The target was a bacterial heme NO-binding domain-containing protein.

Target sequence: MKGMVFTELLGFVEQTYGEDAVDDLIEGSDLPSGGAYTAVGTYDHKEMQSLVTTLAAQSNTPPNELLSLFGQHLIQRFKASFPDFFRTAPTLFDFLESIDNHIHVEVRKLYPDAELPEFRAERLGSATMHLDYHSKRPFEALASGLILGAAQLYGEPVRVESSALENDGEKFVRFSIRKTGATA

Starting minibinder sequence: EEEELLTLEEMIEILRRMSGPDFAEVFKSELEELYENDPEIVSEHFKKDPNGVIRIMLFYMIFN

In silico complex, binder last:
């Protein structure tokens, strides 16, 4: 996981809980890096799990809720830095389909040794989509937060429900995404 | 017949124009690593769709 994700998490913690909370979080976590993250560095994703677990205990907030809030923060940061990020996807569902069909193949071309989740999108109707998250890493709540944050940026309110599923011994998470309050 | 590839310096300049300051250094560093590994494939992707390369880098940074 790139150090940028860690520096963004610590920035999110500082904004939400203050500077003392960042120090407490680092001190309370088992971090082989020592918590001295640089944006250009690369760090084990298990340190992200440790930070979230520790923050959850310190804030009395479920770890999946914290990951979802962080995902929402993170995609707003990306939109601010890359104004054209969503340019070719006029709707939320068009954007979510774009991370399915091409991104995984294209990432492998540039990063042949990458270990990546797979997203599989299925549009069920004009207001409903399934997005299936296949990964060995437990970041489904982060992915859910990115979806919710993208929905906010498109102005398309949604309800996101997740289900742990299994097909032929392969475990995955299905996001059931439904547009709410929209005029058709 | 000869297809003109973007140089690293050209790609860095395009990236700088596309992005705000907050992530500029990390994306420049990542682009330099991709170029070092395979300059032809990253140049072809960047020439075709520079926003697409940004999305590829973000997906990799978050989920790898």
């Amino acid at each position: 996981m790139k150090g940028m994700v860690f520096t963004e998490l610590l920035g999110f913690v500082e904004q939400t809980y203050g500077e003392d909370a960042v120090d407490d979080l680092i001190e309370g976590s088992d971090l082989p890096s020592g918590g001295a993250y640089t944006a250009v560095g690369t760090y084990d994703h298990k340190e992200m799990q440790s930070l979230v677990t520790t923050l959850a205990a310190q804030s009395n907030t479920p770890p999946n809720e914290l990951l979802s809030l962080f995902g929402q923060h993170l995609i707003q940061r990306f939109k601010a830095s890359f104004p054209d990020f969503f340019r070719t996807a006029p709707t939320l569902f068009d954007f979510l389909e774009s991370i399915d069909n091409h991104i995984h193949v294209e990432v492998r071309k540039l990063y042949p040794d990458a270990e990546l989740p797979e997203f599989r999108a299925e549009r069920l109707g004009s207001a409903t989509m399934h997005l299936d998250y296949h990964s060995k890493r437990p970041f489904e709540a982060l992915a859910s937060g990115l979806i919710l944050g993208a929905a906010q940026l498109y102005g398309e309110p949604v309800r996101v429900e997740s289900s742990a599923l299994e097909n032929d011994g392969e475990k995955f998470v299905r996001f059931s995404i439904r547009k709410t309050g929209a005029t058709a | 017949e000869e297809e003109e590839l973007l140089t690293l310096e050209e790609m860095i300049e395009i990236l700088r124009r596309m992005s705000g300051p907050d992530f500029a250094e990390v994306f420049k560093s990542e682009l330099e690593e991709l170029y070092e590994n395979d300059p032809e494939i990253v140049s072809e992707h960047f020439k075709k769709d520079p926003n697409g390369v940004i999305r590829i880098m973000l997906f990799y940074m978050i989920f790898n």

All structures, and all verdicts on whether binding rose, fell or held steady, came from computation rather than measurement.

## Step 1: positions 19 and 64

The starting design was the first template, the best binder so far. With tyrosine in place of Ser19 and isoleucine in place of Asn64, predicted affinity decreased sharply. In a binder loop, Ser19 had touched target Phe82, while the terminal Asn64 had hydrogen-bonded to target Met1, Glu115 and Arg137. The variant could not be placed reliably on the target, so neither substitution could be singled out.

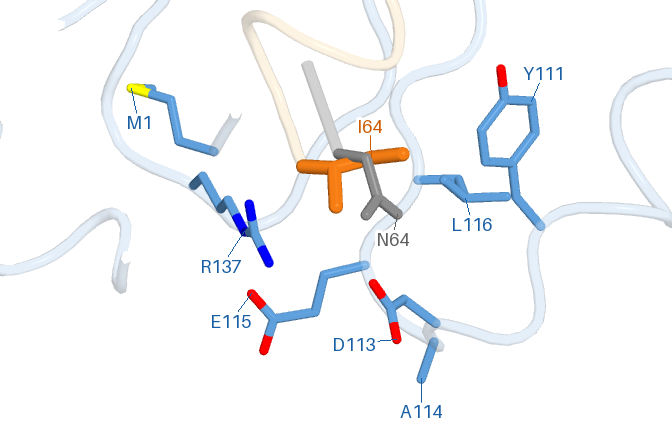
Isoleucine (orange) in place of binder Asn64 (gray), with target residues in blue, including Met1, Glu115 and Arg137. In every panel, a dashed line is a polar contact in that particular model; the text goes by what most predictions agree on, which may be fewer bonds.

## Step 2: positions 30, 34 and 63

Lysine in place of Glu30, with tryptophan in place of both Leu34 and Phe63, gave what was expected to be a weaker binder. On helix 2, Glu30 had formed a salt bridge with target Lys2, and lysine set two positive charges together, a plausible cost. Neighboring Trp34 kept leucine's partners and added a hydrogen bond to target Tyr111. On helix 4, Trp63 reached further into a hydrophobic pocket, but any benefit was hidden in the combined result.

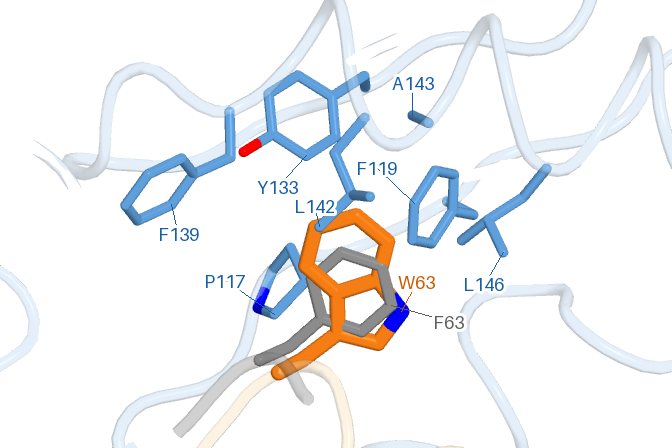
Tryptophan in place of binder Phe63, with target Pro117, Phe119, Tyr133 and Leu146.

## Step 3: positions 51 and 61

Predicted affinity decreased with methionine in place of Asn51 and arginine in place of Met61, both on helix 4. Met51 gained packing against target Asp84 and Phe85. Met61, however, had lain against target Lys2 and Met4 and shared a backbone hydrogen bond with Lys2. Arginine lost these interactions and brought its positive charge near that lysine, again suggesting repulsion.

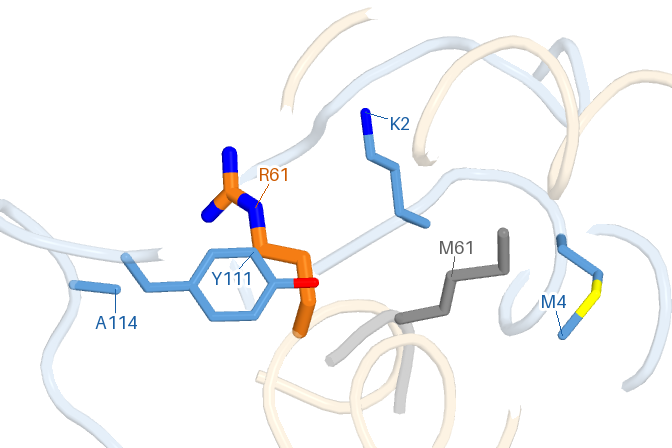
Arginine in place of binder Met61, near target Lys2, Met4 and Tyr111.

## Step 4: positions 30, 42 and 45

The binder received valine in place of Glu30, leucine in place of Val42 and phenylalanine in place of His45, and was expected to be weaker. Val30 could not keep the salt bridge to target Lys2, although binder Glu33 formed one instead. On helix 3, Leu42 gained contact with target Leu110, but Phe45 only grazed it and lacked histidine's hydrogen bond to target Glu106. The added hydrophobicity apparently did not repay the lost contacts.

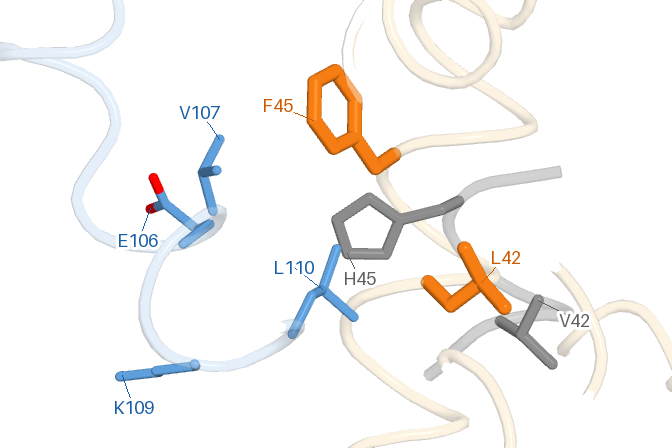
Phenylalanine in place of binder His45 and leucine in place of Val42, with target Glu106, Lys109 and Leu110.

## Step 5: positions 58 and 60

Tyrosine in place of Leu58 and tryptophan in place of Tyr60 decreased predicted affinity. Leu58 had nestled against target Phe78 and Phe85. Tyrosine left Phe85, reaching target Met4 and hydrogen-bonding to the backbone of Leu74. Trp60 stayed on target Tyr111 but exchanged Ala114 for Leu116. Binder His45 also lost packing, so the larger rings on helix 4 may have shifted the fit elsewhere.

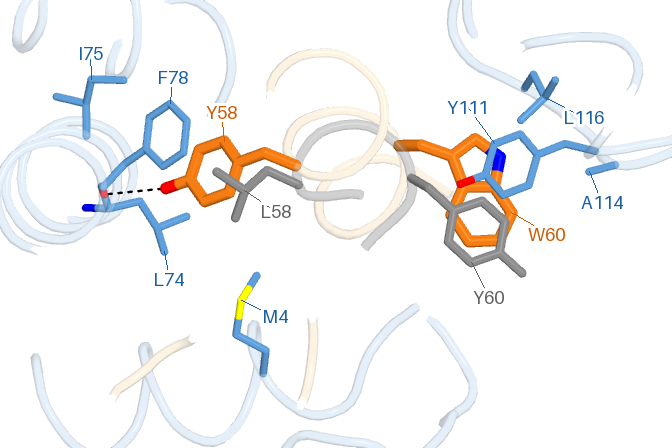
Tyrosine in place of binder Leu58 and tryptophan in place of Tyr60, with target Leu74, Phe78 and Tyr111.

## Step 6: positions 58 and 62

With valine in place of Leu58 and alanine in place of Ile62, the design was expected to be a weaker binder. Val58 still met target Phe78 and Phe85. Ile62, a turn further along helix 4, had covered target Leu74 and Phe78, whereas alanine merely brushed Val5. The smaller side chains probably left this hydrophobic patch underfilled.

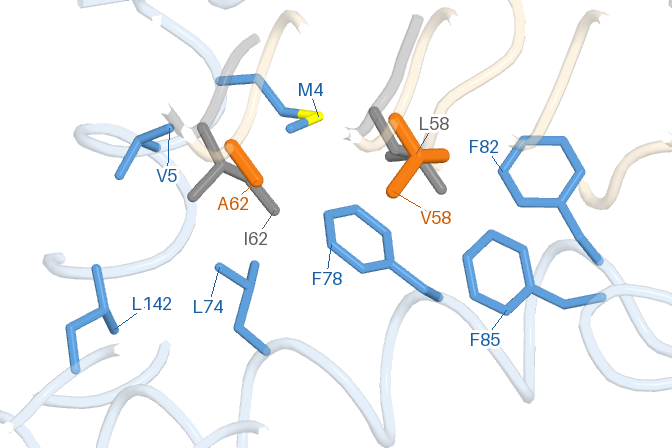
Valine in place of binder Leu58 and alanine in place of Ile62, with target Leu74, Phe78 and Phe85.

## Step 7: positions 18 and 45

Histidine in place of Met18 and leucine in place of His45 left predicted affinity essentially unchanged. Position 18, on helix 1, only skimmed target Ser81 and Phe82 with either residue. Leu45 gave up the hydrogen bond to target Glu106 but, unlike the earlier phenylalanine, stayed against Lys109 and Leu110. Packing there seemed to matter more than the bond. The template was retained.

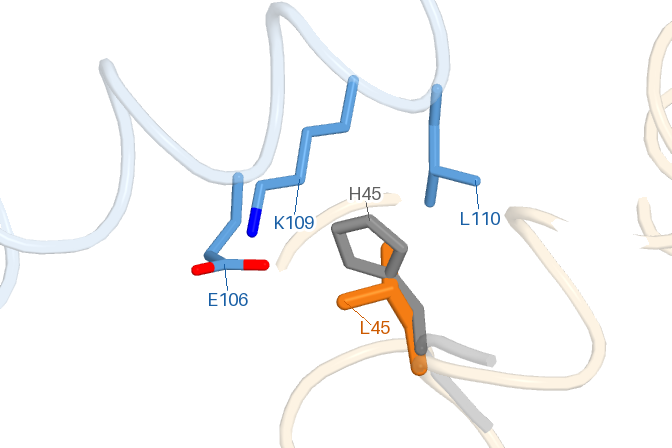
Leucine in place of binder His45, with target Glu106, Lys109 and Leu110.

## Step 8: positions 55, 58 and 59

Helix 4 received tyrosine in place of Arg55, arginine in place of Leu58 and lysine in place of Phe59. Predicted affinity decreased greatly. Arg55 had contacted target Phe85, Leu58 had met Phe78 and Phe85, and Phe59 had rested among Ile103, Val107, Leu116 and Phe119. No dependable complex emerged, but burying charges against such nonpolar surfaces was a likely obstacle.

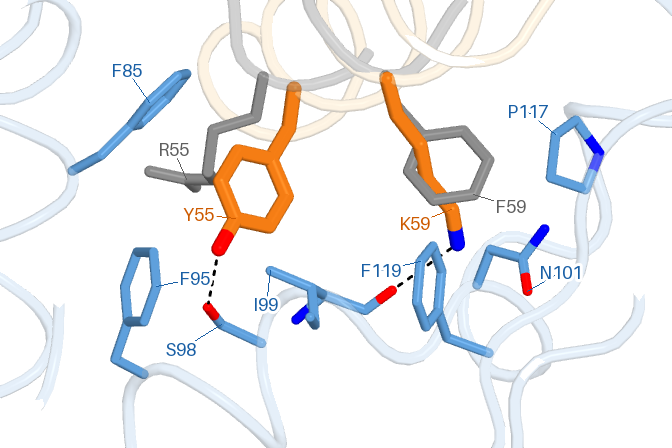
Lysine in place of binder Phe59 and tyrosine in place of Arg55, with target Phe85, Phe95 and Phe119.

## Step 9: positions 55 and 63

Methionine in place of Arg55 and tryptophan in place of Phe63 produced a design expected to be a stronger binder. Met55 gave up arginine's hydrogen bond to the target Phe85 backbone but packed against Phe85, Phe95 and Ile103, surroundings suited to a flexible nonpolar chain. Trp63 kept phenylalanine's contacts with target Pro117, Phe119, Leu146 and Arg137, and its larger ring added Tyr133, Leu142 and Ala143.

Trp63 had made the same contacts in step 2, suggesting that its companions caused that decrease, though neither substitution here was tested alone. Both were carried forward in the new template.

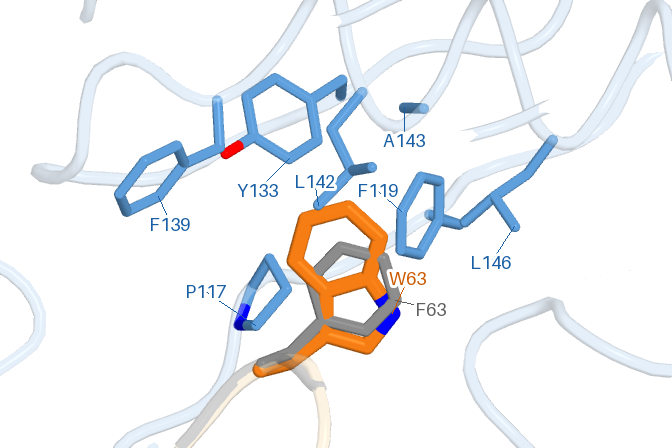
Tryptophan in place of binder Phe63, among target Phe119, Tyr133, Leu142, Ala143 and Leu146.

## Step 10: positions 56, 59 and 63

A large decrease in predicted affinity followed tryptophan in place of Ile56, proline in place of Phe59 and valine in place of Trp63. Trp56 lost isoleucine's contacts with target Glu106 and Tyr111. Pro59 retained only target Phe119 and, lacking a backbone NH, may have distorted helix 4. Val63 no longer reached target Leu142, Ala143 or Leu146.

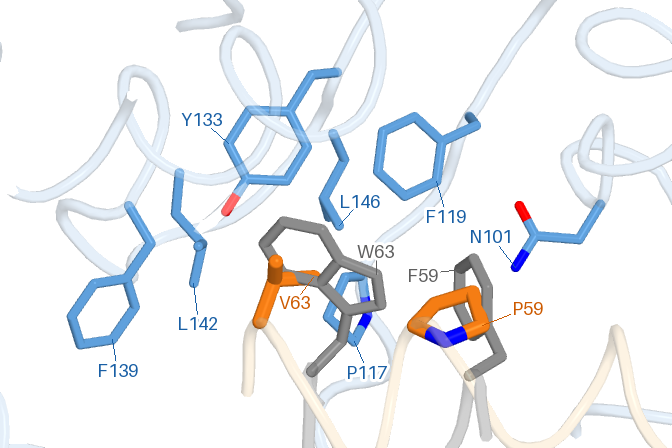
Valine in place of binder Trp63 and proline in place of Phe59, with target Phe119, Leu142 and Leu146.

## Step 11: positions 42, 60 and 64

Isoleucine in place of both Val42 and Tyr60, with valine in place of Asn64, was expected to make a weaker binder. Ile42 gained packing on target Leu110, and Ile60 traded target Ala114 for Val107. Val64 kept only the backbone bond to target Arg137, losing Met1, Ala114 and Glu115. As in step 1, the result was consistent with this chain end preferring asparagine to a branched nonpolar residue.

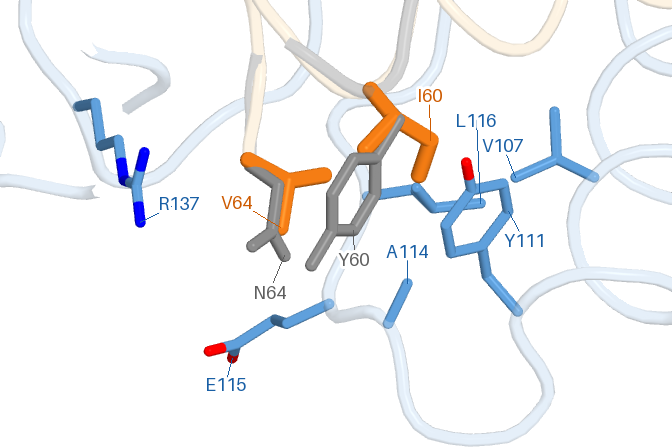
Valine in place of binder Asn64 and isoleucine in place of Tyr60, with target Tyr111, Glu115 and Arg137.

## Step 12: positions 19, 26 and 59

Predicted affinity decreased with glutamate in place of Ser19, tryptophan in place of Val26 and tyrosine in place of Phe59. Glu19 still touched target Phe82. Tyr59 kept phenylalanine's partners and added a hydrogen bond to the target Pro117 backbone. On helix 2, Trp26 lost target Lys2, and binder Met61 lost its backbone bond to that residue. Crowding near the target's amino terminus was one possible explanation.

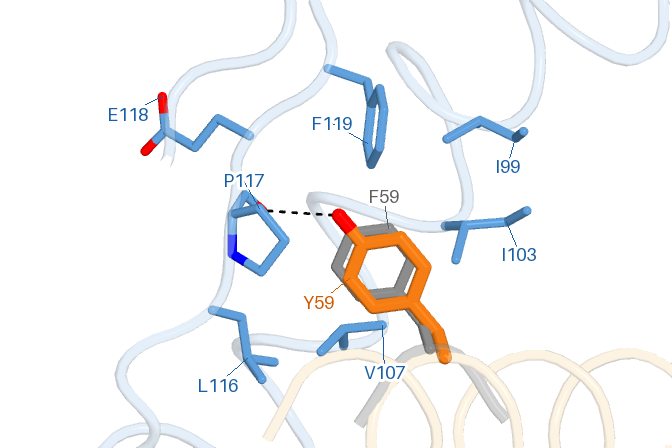
Tyrosine in place of binder Phe59, with target Ile103, Val107, Pro117 and Phe119.

## Step 13: positions 27, 46 and 60

With isoleucine in place of Phe27, methionine in place of Phe46 and histidine in place of Tyr60, predicted affinity increased. Ile27, on helix 2, still met target Phe82, and position 46, on helix 3, had no lasting target contact with either residue. His60 kept target Tyr111 but lost Ala114. Elsewhere, binder Glu25 reached target Val40, and binder Asn51 hydrogen-bonded to the target Asp84 backbone. The substituted residues' own contacts did not explain the gain. All three entered the template.

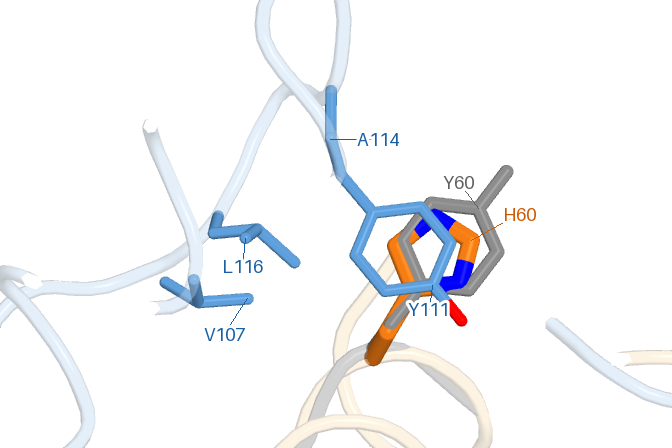
Histidine in place of binder Tyr60, with target Tyr111 and Ala114.

## Step 14: positions 18, 20 and 61

Leucine in place of Met18, lysine in place of Gly20 and alanine in place of Met61 kept predicted affinity about level. Leu18 remained peripheral, and Lys20, in a loop, preserved the backbone bond to target Ser81. Ala61 lost target Met4 but, unlike the earlier arginine, held the backbone bond to Lys2, which may have mattered more than side-chain size. The template stayed as it was.

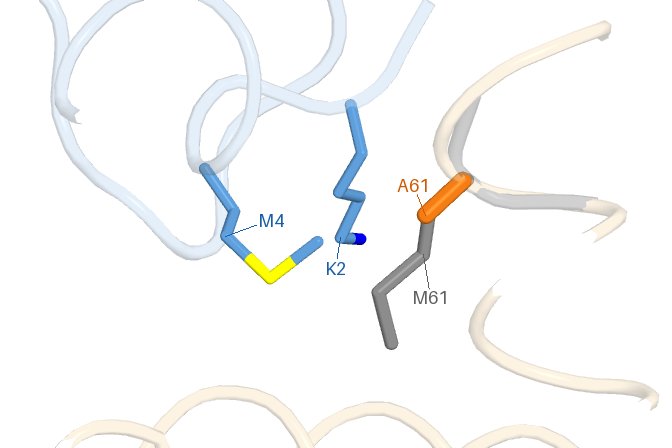
Alanine in place of binder Met61, with target Lys2 and Met4.

## Step 15: positions 23, 41 and 56

The variant with leucine in place of Phe23, lysine in place of Ile41 and methionine in place of Ile56 was expected to be a much weaker binder. From its loop, Phe23 had spanned target Met4, Glu8, Arg77, Phe78, Ser81 and Phe82. Leucine lost Glu8, Arg77 and Phe82, plausibly for want of a broad ring. On helix 3, Lys41 kept isoleucine's partners but put a positive charge beside target Lys109. Met56 moved off target Glu106 and Leu110 toward Ile103, Arg108 and Leu116. Any of these could have contributed.

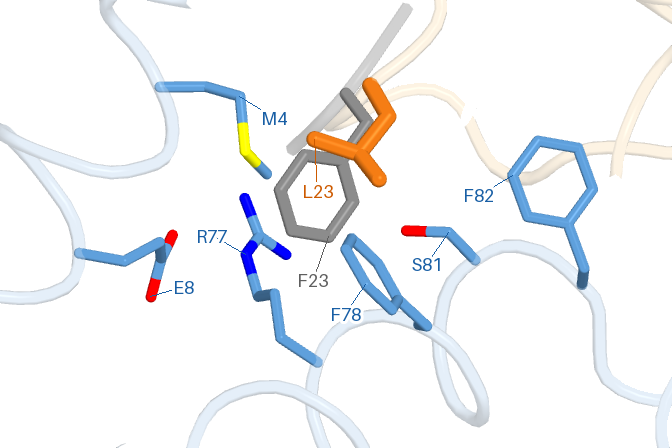
Leucine in place of binder Phe23, with target Met4, Arg77, Phe78 and Phe82.

## What the predictions favored

The best design came from step 13 and was expected to be a much stronger binder than the start. It carried Ile27, Met46, Met55, His60 and Trp63, and its interface was modelled with confidence.

Final sequence: EEEELLTLEEMIEILRRMSGPDFAEVIKSELEELYENDPEIVSEHMKKDPNGVIMIMLFHMIWN

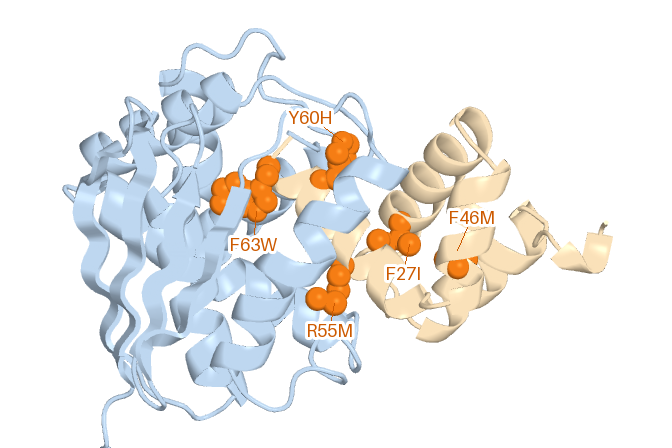
The final complex, with the target pale blue, the binder pale orange and the side chains differing from the start as orange spheres.

Substitutions were always tested in groups, so individual preferences remained inferences. The predictions favored a largely nonpolar face on binder helix 4: methionine at 55 against target Phe85 and Phe95, isoleucine at 56 against Val107 and Leu110, leucine at 58 and isoleucine at 62 against Phe78, phenylalanine at 59 against Ile103 and Phe119, and tryptophan at 63 in the pocket reaching Leu142 and Leu146.

Around that core, they favored a broad ring at binder position 23, a compact residue at 26, an acid at 30 facing target Lys2, asparagine at 64 and an intact backbone bond at 61. Positions 18, 20 and 45 tolerated some variety. They disfavored positive charge near target Lys2, charge or proline in the hydrophobic face, extra bulk at 56 or 58, and small side chains at 62 or 63.